Shaping an antibody interface for a bacterial TGS domain-containing protein

The site on this bacterial TGS domain-containing protein posed a problem of mixed chemistry. Greasy side chains such as phenylalanine and isoleucine lay beside arginines, glutamates and stretches of loop, so a binder had to cover nonpolar surface while still supplying partners for the polar groups it buried.

Target sequence: MTGTGPRYSTGLGLGEGALPRFVRAAHHLLGLRTFFTTGEKESRAWTFRAGSSAPECAGRIHTDFQRGFIRAETIRWDVLLDEGSWVRARESGLVRSEGKDYRPEDGDVMEFLFNV

The binder was an antibody Fv, made of heavy-chain (HC) and light-chain (LC) variable domains.

Starting sequences: VH: EVQLVESGGGLVQPGGSLRLSCAASGFTFSDYVMHWVRQAPGKGLEWVASINPGNGDTSYADSVKGRFTISADTSKNTAYLQMNSLRAEDTAVYYCARQTYGSITRPYYGLDYWGQGTLVTVSS VL: DIQMTQSPSSLSASVGDRVTITCRASQSIDDWLAWYQQKPGKAPKLLIYSASTLQSGVPSRFSGSRSGTDFTLTISSLQPEDFATYYCQQRYSDPWTFGQGTKVEIK

The two are predicted to dock like this:
Amino acid sequence: MTGTGPRYSTGLGLGEGALPRFVRAAHHLLGLRTFFTTGEKESRAWTFRAGSSAPECAGRIHTDFQRGFIRAETIRWDVLLDEGSWVRARESGLVRSEGKDYRPEDGDVMEFLFNV
Amino acid sequence: EVQLVESGGGLVQPGGSLRLSCAASGFTFSDYVMHWVRQAPGKGLEWVASINPGNGDTSYADSVKGRFTISADTSKNTAYLQMNSLRAEDTAVYYCARQTYGSITRPYYGLDYWGQGTLVTVSS
Amino acid sequence: DIQMTQSPSSLSASVGDRVTITCRASQSIDDWLAWYQQKPGKAPKLLIYSASTLQSGVPSRFSGSRSGTDFTLTISSLQPEDFATYYCQQRYSDPWTFGQGTKVEIK
């Protein structure tokens, strides 16, 4: 495993998450699901195939995240919105710590922890 | 609370071998990449090797490849450096150090905790 | 391999002086640089990571900055306890190379 590599994307986006309800239904029929990541300056939506593992989903962002996967802090998007912030959600005990065998679900918000 | 304790240093003849240990406590060992960094007397720091105990990945400085082997035993929370075919230029204080893990938003990779060091002297 | 060139190799300064130490990378390493302080007979101590972020417990007189491949550690008002050797280390890719060090002596 090589080192940390370059800094990861800081763009803005919730692209697929804003799609019309019909397009989301078509994604579901095709076996596609969406997880979200949040960062200091951005939130991103990522498409994945249903049944993928948490490391495989991390690999959608960057292959190093799959190889160096430790765990994913995970919460449902609607629960996070109700709490208003990651800090509040953690204080309420609502953020789950998920390991390598976890299969992300449609609408998971995930923070991947890795070491390379 | 985080502690790293090196042991196994000593005096050895050229061509000899030593095994260093780095006993870790106060953190989840498999989450952190562990490093060996050495410092020859009166000289600067030189990175030697690293291991990810969670997946077994290793990396080595060119100066030690083929002679040194880093390993980890997660059941004992201990990293090891097996040093073979030792040379005078391997004489140094050997530190173990912990690398923090990162995330997408903050890929942080400092060596945040260091042990006290163990002296290896290679001399005829 | 990424080479880290530190300057100066040593300097003498008085308490209260502003001290600047530089480290230049041989290629782009983004912000992936750490600064360490080492006092005689002691293990190194992390001061700054990600080029400019102070490690917890490090006094605010220490700061780090980046311009391209040039990185700067600044001590705004040198204190007696800052007598030490300072090292940069790139954290971009293995091998995880250090600069050769800068010895700061109190005059």
């Amino acid at each position: 495993m090589t080192g940390t590599g370059p800094r990861y994307s800081t763009g803005l986006g919730l692209g697929e998450g804003a799609l019309p309800r019909f397009v989301r239904a078509a994604h579901h029929l095709l076996g596609l699901r969406t997880f979200f990541t949040t960062g200091e300056k951005e939130s991103r939506a990522w498409t994945f195939r249903a049944g993928s593992s948490a490391p495989e989903c991390a690999g959608r962002i960057h292959t190093d995240f799959q190889r160096g996967f430790i765990r994913a802090e995970t919460i449902r998007w609607d629960v996070l919105l109700d709490e208003g912030s990651w800090v509040r959600a953690r204080e309420s005990g609502l953020v789950r710590s998920e390991g390598k065998d976890y299969r992300p679900e449609d609408g998971d918000v995930m923070e991947f922890l890795f070491n390379v | 609370e985080v502690q790293l304790v090196e042991s196994g240093g000593g005096l050895v003849q050229p061509g000899g071998s030593l095994r260093l240990s780095c006993a870790a406590s106060g953190f989840t060992f498999s989450d952190y990449v562990m490093h060996w960094v050495r410092q020859a007397p009166g000289k600067g720091l030189e990175w030697v090797a690293s291991i990810n105990p969670g997946n077994g990945d290793t990396s080595y400085a060119d100066s030690v490849k083929g002679r040194f082997t880093i390993s980890a035993d997660t059941s004992k929370n201990t990293a090891y450096l097996q040093m073979n075919s030792l040379r005078a230029e391997d004489t140094a204080v050997y530190y173990c150090a912990r690398q923090t893990y990162g995330s997408i938003t903050r890929p942080y990779y400092g060596l945040d905790y260091w042990g006290q060091g163990t002296l290896v002297t290679v001399s005829s | 391999d990424i080479q880290m060139t530190q300057s100066p190799s040593s300097l003498s300064a008085s308490v209260g002086d502003r001290v600047t130490i530089t480290c230049r990378a041989s290629q782009s390493i983004d912000d992936w640089l750490a600064w360490y302080q080492q006092k005689p007979g002691k293990a190194p101590k992390l001061l700054i990571y990600s080029a400019s972020t102070l490690q917890s417990g490090v006094p605010s007189r220490f700061s780090g900055s980046r311009s391209g491949t040039d990185f700067t550690l600044t001590i705004s008002s040198l204190q007696p306890e800052d007598f030490a050797t300072y090292y940069c280390q790139q954290r971009y890719s293995d091998p995880w190379t250090f600069g050769q060090g800068t010895k700061v002596e109190i005059k």

All structures were models, and every statement about binding is a prediction drawn from them rather than a measurement. Numbering runs sequentially along each chain, and residues without an HC or LC prefix belong to the target. Each step was compared with the parent, the best design up to that point.

The first step put leucine in place of HC Ile104 and phenylalanine in place of HC Tyr109, both in CDR-H3. The isoleucine had rested against Ile61, Phe65 and Phe112, and the tyrosine against Phe114. The mutant's predicted binding was enhanced, and it became the parent. The leucine met Thr4, Tyr8 and Phe65, while the phenylalanine reached Asn115 and Val116 as well as Phe114. Losing the hydroxyl may have let the ring settle closer, although neither substitution could be credited alone.

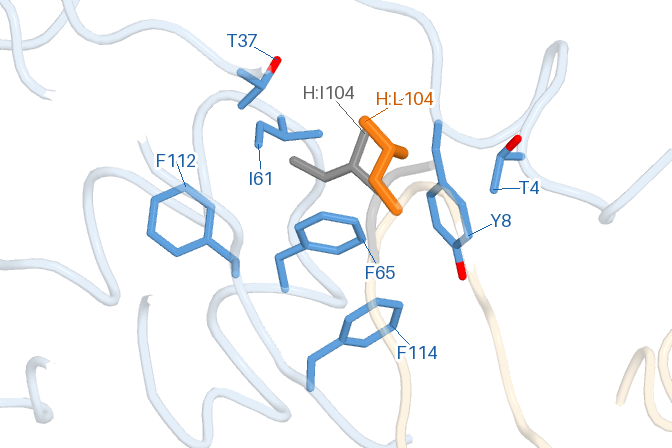
Leucine in place of HC Ile104 near Tyr8, Ile61, Phe65 and Phe112, with the old side chain gray, the new one orange and the target blue. These views use one predicted model apiece and draw its polar contacts as dashes; the text follows the consensus of the predictions, so the two can differ.

Next came valine in place of HC Leu104, which lay against Thr4, Tyr8 and Phe65. With valine present, modeled binding appeared unaffected, and the parent was kept. Valine touched Phe65 and Phe112 and made a backbone hydrogen bond with the latter. The patch seemed to accept several aliphatic shapes.

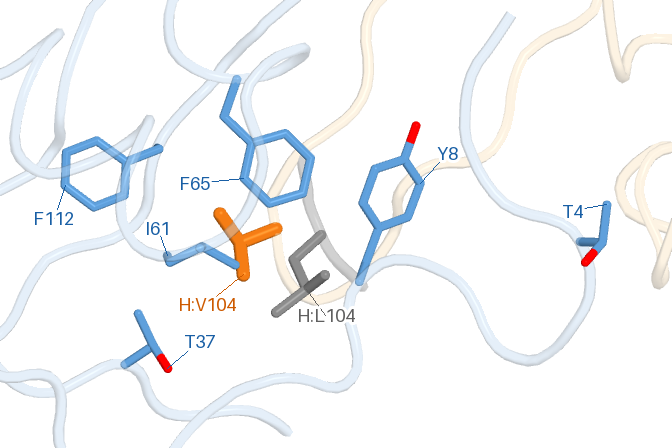
Valine in place of HC Leu104, with Tyr8, Phe65 and Phe112.

Asparagine was then tried in place of HC Tyr32, a CDR-H1 residue that only grazed Asn115. Predicted affinity was reduced, and the substitution was dropped. Asparagine made equally little contact, so the interface offered no explanation; the ring may have supported the antibody's own loops.

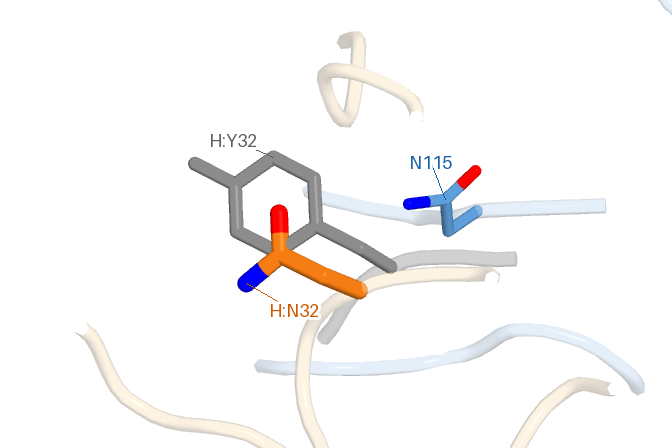
Asparagine in place of HC Tyr32, with Asn115.

The following step placed leucine in place of LC Trp32, whose ring in CDR-L1 leaned on Tyr8. The computed change in binding was negligible, and the parent stayed. Leucine had no persistent contact with the target, which suggested that the ring contributed little in this parent.

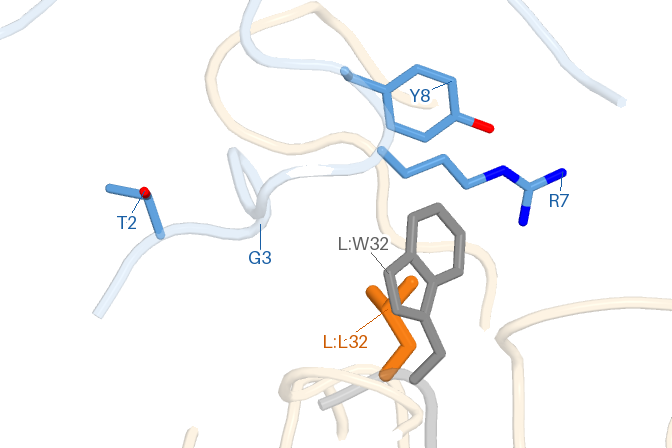
Leucine in place of LC Trp32, with Arg7 and Tyr8.

Glutamine in place of LC Asp30, in CDR-L1, was paired with serine in place of LC Thr53, in CDR-L2. Neither original residue held a lasting contact with the target. This mutant's predicted binding was diminished, and it was set aside. The new residues also stood clear of the target, leaving the loss unexplained.

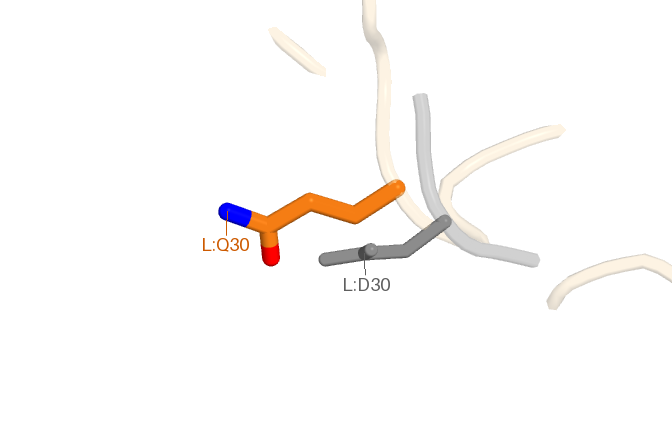
Glutamine in place of LC Asp30, with no target residue close enough to draw.

In CDR-H2, phenylalanine was introduced in place of HC Asp57, the salt-bridge partner of Arg67. In its presence, modeled binding appeared greatly diminished, and the parent was retained. The complex could no longer be placed reliably. Presumably a bulky, neutral ring was a poor replacement for the carboxylate that had balanced the arginine's charge.

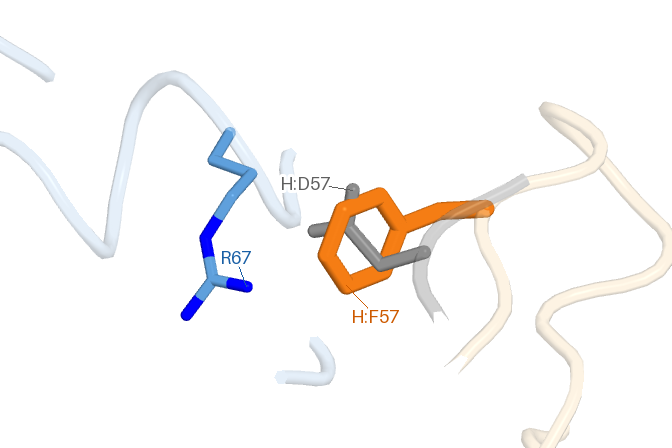
Phenylalanine in place of HC Asp57, with Arg67.

Back in CDR-H3, asparagine in place of HC Pro107 accompanied tryptophan in place of HC Gly110. The proline had touched Thr4, while the glycine had no regular target partner. Predicted affinity improved, and both were carried forward. The asparagine lay against Gly3 and hydrogen-bonded to its backbone, whereas the tryptophan stayed off the target. HC Thr105 gained a hydrogen bond to Glu111, and HC Arg106 a salt bridge to Glu73, though it also approached the like-charged Arg90. The loop had probably rearranged, through either substitution or both.

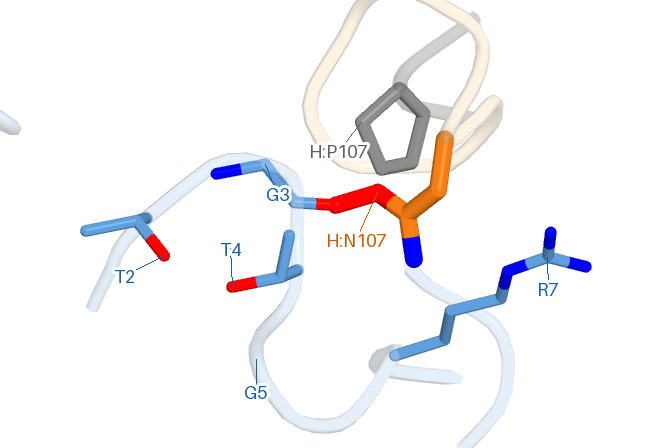
Asparagine in place of HC Pro107, with Thr2, Gly3 and Thr4.

Serine in place of LC Thr53, still away from the target, was then examined alone. Essentially no change in binding was computed, and the threonine stayed. Serine made no lasting contact either, and HC contacts were preserved, though LC Arg91 lost a hydrogen bond to the Val116 backbone. This hinted that replacing LC Asp30 had caused the earlier pair's loss, although the parents differed.

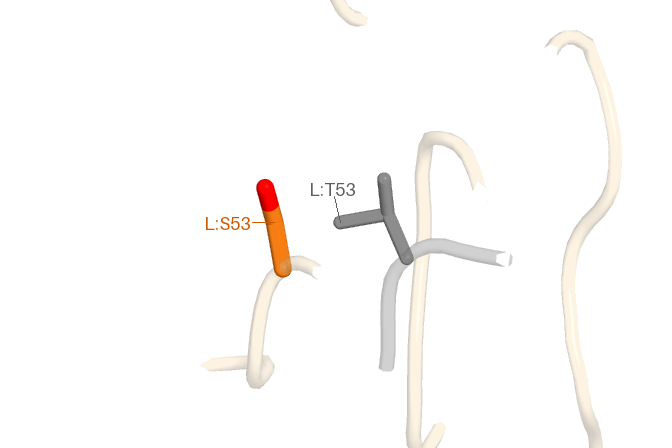
Serine in place of LC Thr53, with no target residue close enough to draw.

Another step combined glutamate in place of HC Asp57, which paired with Arg67, and tyrosine in place of HC Phe109, which lay on Phe114 and Asn115. The mutant's predicted binding was diminished, so neither was kept. Glutamate preserved the salt bridge, but tyrosine exchanged Asn115 for Pro6, and HC Arg106 lost its bridge to Glu73. A preference for phenylalanine would agree with the first step, but the longer acid could also have been responsible.

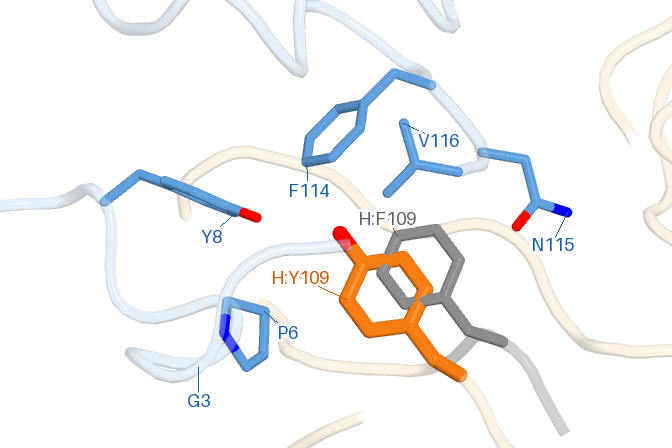
Tyrosine in place of HC Phe109, with Pro6, Phe114 and Asn115.

Phenylalanine was next put in place of HC Gly102, whose backbone hydrogen-bonded to that of Phe114. With this ring present, modeled binding appeared diminished, and the glycine was retained. The hydrogen bond survived and the ring touched Phe114, but the binder shifted on the target. Making room for a side chain apparently cost more than the added contact returned.

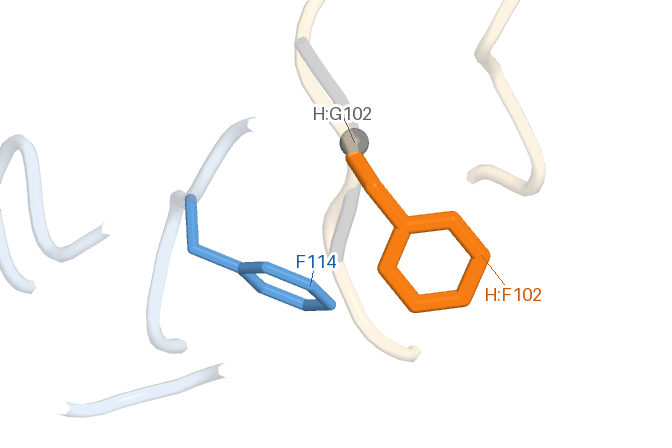
Phenylalanine in place of HC Gly102, with Phe114.

Phenylalanine in place of HC Tyr101 was then joined by asparagine in place of LC Asp30. The tyrosine had covered Ile70, Leu113 and Asn115 and hydrogen-bonded to Arg71; the aspartate had no stable contact. Predicted affinity was reduced, and the parent stood. Phenylalanine covered the same surface but lacked the hydroxyl for Arg71, while asparagine touched Pro6. The missing hydrogen bond was a plausible cause, though LC Asp30 had now been replaced in both of these unfavorable light-chain pairings.

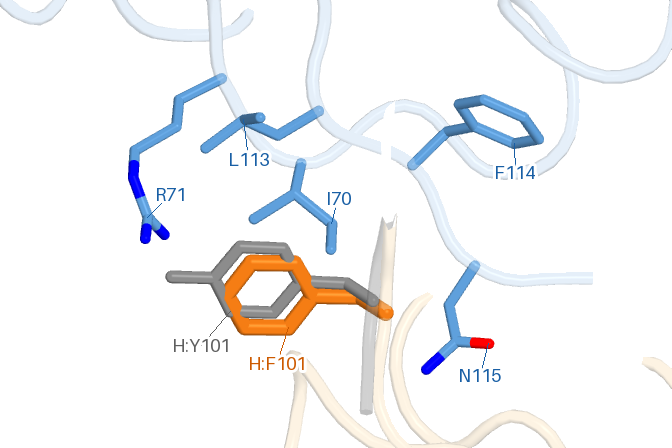
Phenylalanine in place of HC Tyr101, with Ile70, Arg71, Leu113 and Asn115.

Leucine in place of HC Tyr32, at the fringe of Asn115, came with tyrosine in place of HC Leu104, which now contacted Ile61 and Phe65. The computed change was a large decrease in binding, and both were discarded. Each new residue touched what its predecessor had, so the contacts did not explain the result. Crowding at HC position 104 may have added to the cost of losing the HC Tyr32 ring.

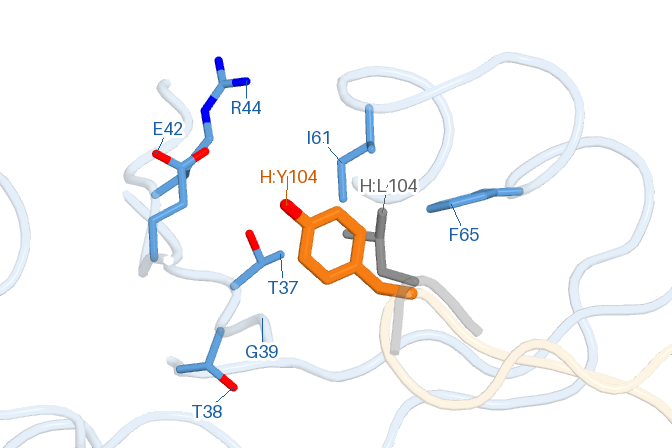
Tyrosine in place of HC Leu104, with Thr37, Ile61 and Phe65.

Glycine was then tried in place of HC Tyr108, a CDR-H3 residue without a consistent target contact. The mutant's predicted binding was greatly enhanced, and it became the parent. The glycine backbone hydrogen-bonded to Thr4, as did the backbone of HC Ser103, and that of HC Thr100 bonded to Asn115. Removing the ring probably gave the loop the room and flexibility to fit against the target's N-terminal segment.

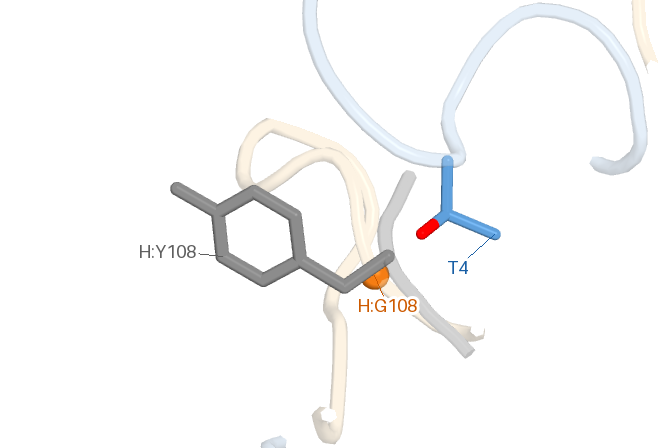
Glycine in place of HC Tyr108, with Thr4.

Glutamine in place of HC Tyr32, still just brushing Asn115, was combined with arginine in place of HC Leu104. In this parent the leucine rested on Thr37 and Phe65 and shared a backbone hydrogen bond with Gly5. With the pair present, modeled binding appeared greatly diminished, and the parent was kept. No dependable arrangement of the complex emerged. Burying a charge beside Phe65 would be costly, but the loss of HC Tyr32 could also have contributed.

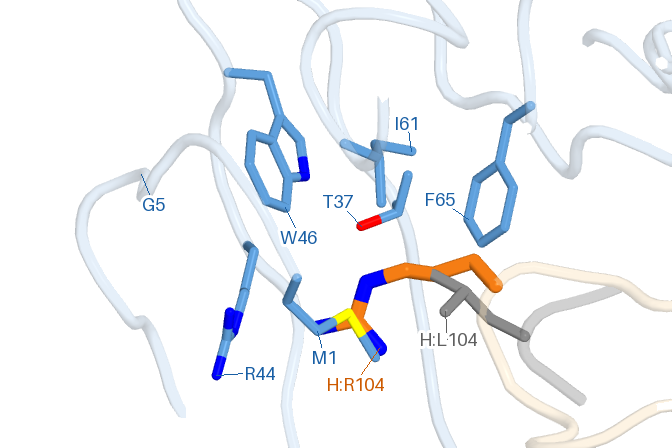
Glutamine's partner substitution, arginine in place of HC Leu104, with Gly5, Thr37, Arg44 and Phe65.

The best design overall therefore carried HC Leu104, HC Asn107, HC Gly108, HC Phe109 and HC Trp110, all in CDR-H3. It was predicted to bind far better than the starting antibody, and its interface was modeled with confidence.

Final sequences: VH: EVQLVESGGGLVQPGGSLRLSCAASGFTFSDYVMHWVRQAPGKGLEWVASINPGNGDTSYADSVKGRFTISADTSKNTAYLQMNSLRAEDTAVYYCARQTYGSLTRNGFWLDYWGQGTLVTVSS VL: DIQMTQSPSSLSASVGDRVTITCRASQSIDDWLAWYQQKPGKAPKLLIYSASTLQSGVPSRFSGSRSGTDFTLTISSLQPEDFATYYCQQRYSDPWTFGQGTKVEIK

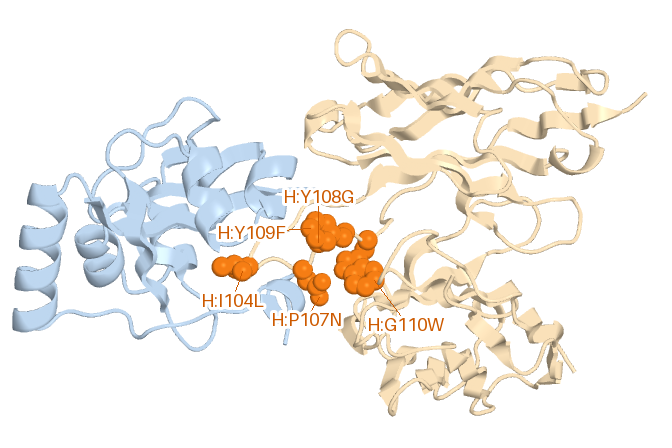
The final complex, with the target pale blue, the binder pale orange and side chains that differ from the start as orange spheres.

The predictions favored a CDR-H3 whose backbone could approach both ends of the target chain, at Thr4 and Gly5 and at Phe114 and Asn115. Glycine suited HC positions 102 and 108, where aromatic rings fared worse. The Phe65 patch was best served by a modest aliphatic side chain at HC position 104, and the surface around Phe114 by phenylalanine at HC position 109. HC Tyr101 supplied both a ring for Ile70 and Leu113 and a hydroxyl for Arg71. Around these, HC Asp57 paired with Arg67, HC Asp31 with Arg71, and HC Arg106 with Glu73 and Glu111, although only the first of these was probed by substitution.

The models argued against replacing the acid at HC position 57 with a ring, or giving up HC Tyr32 despite its scant contact. On the weaker evidence of paired substitutions, they also disfavored aromatic or charged residues at HC position 104, and the loss of LC Asp30 or the HC Tyr101 hydroxyl.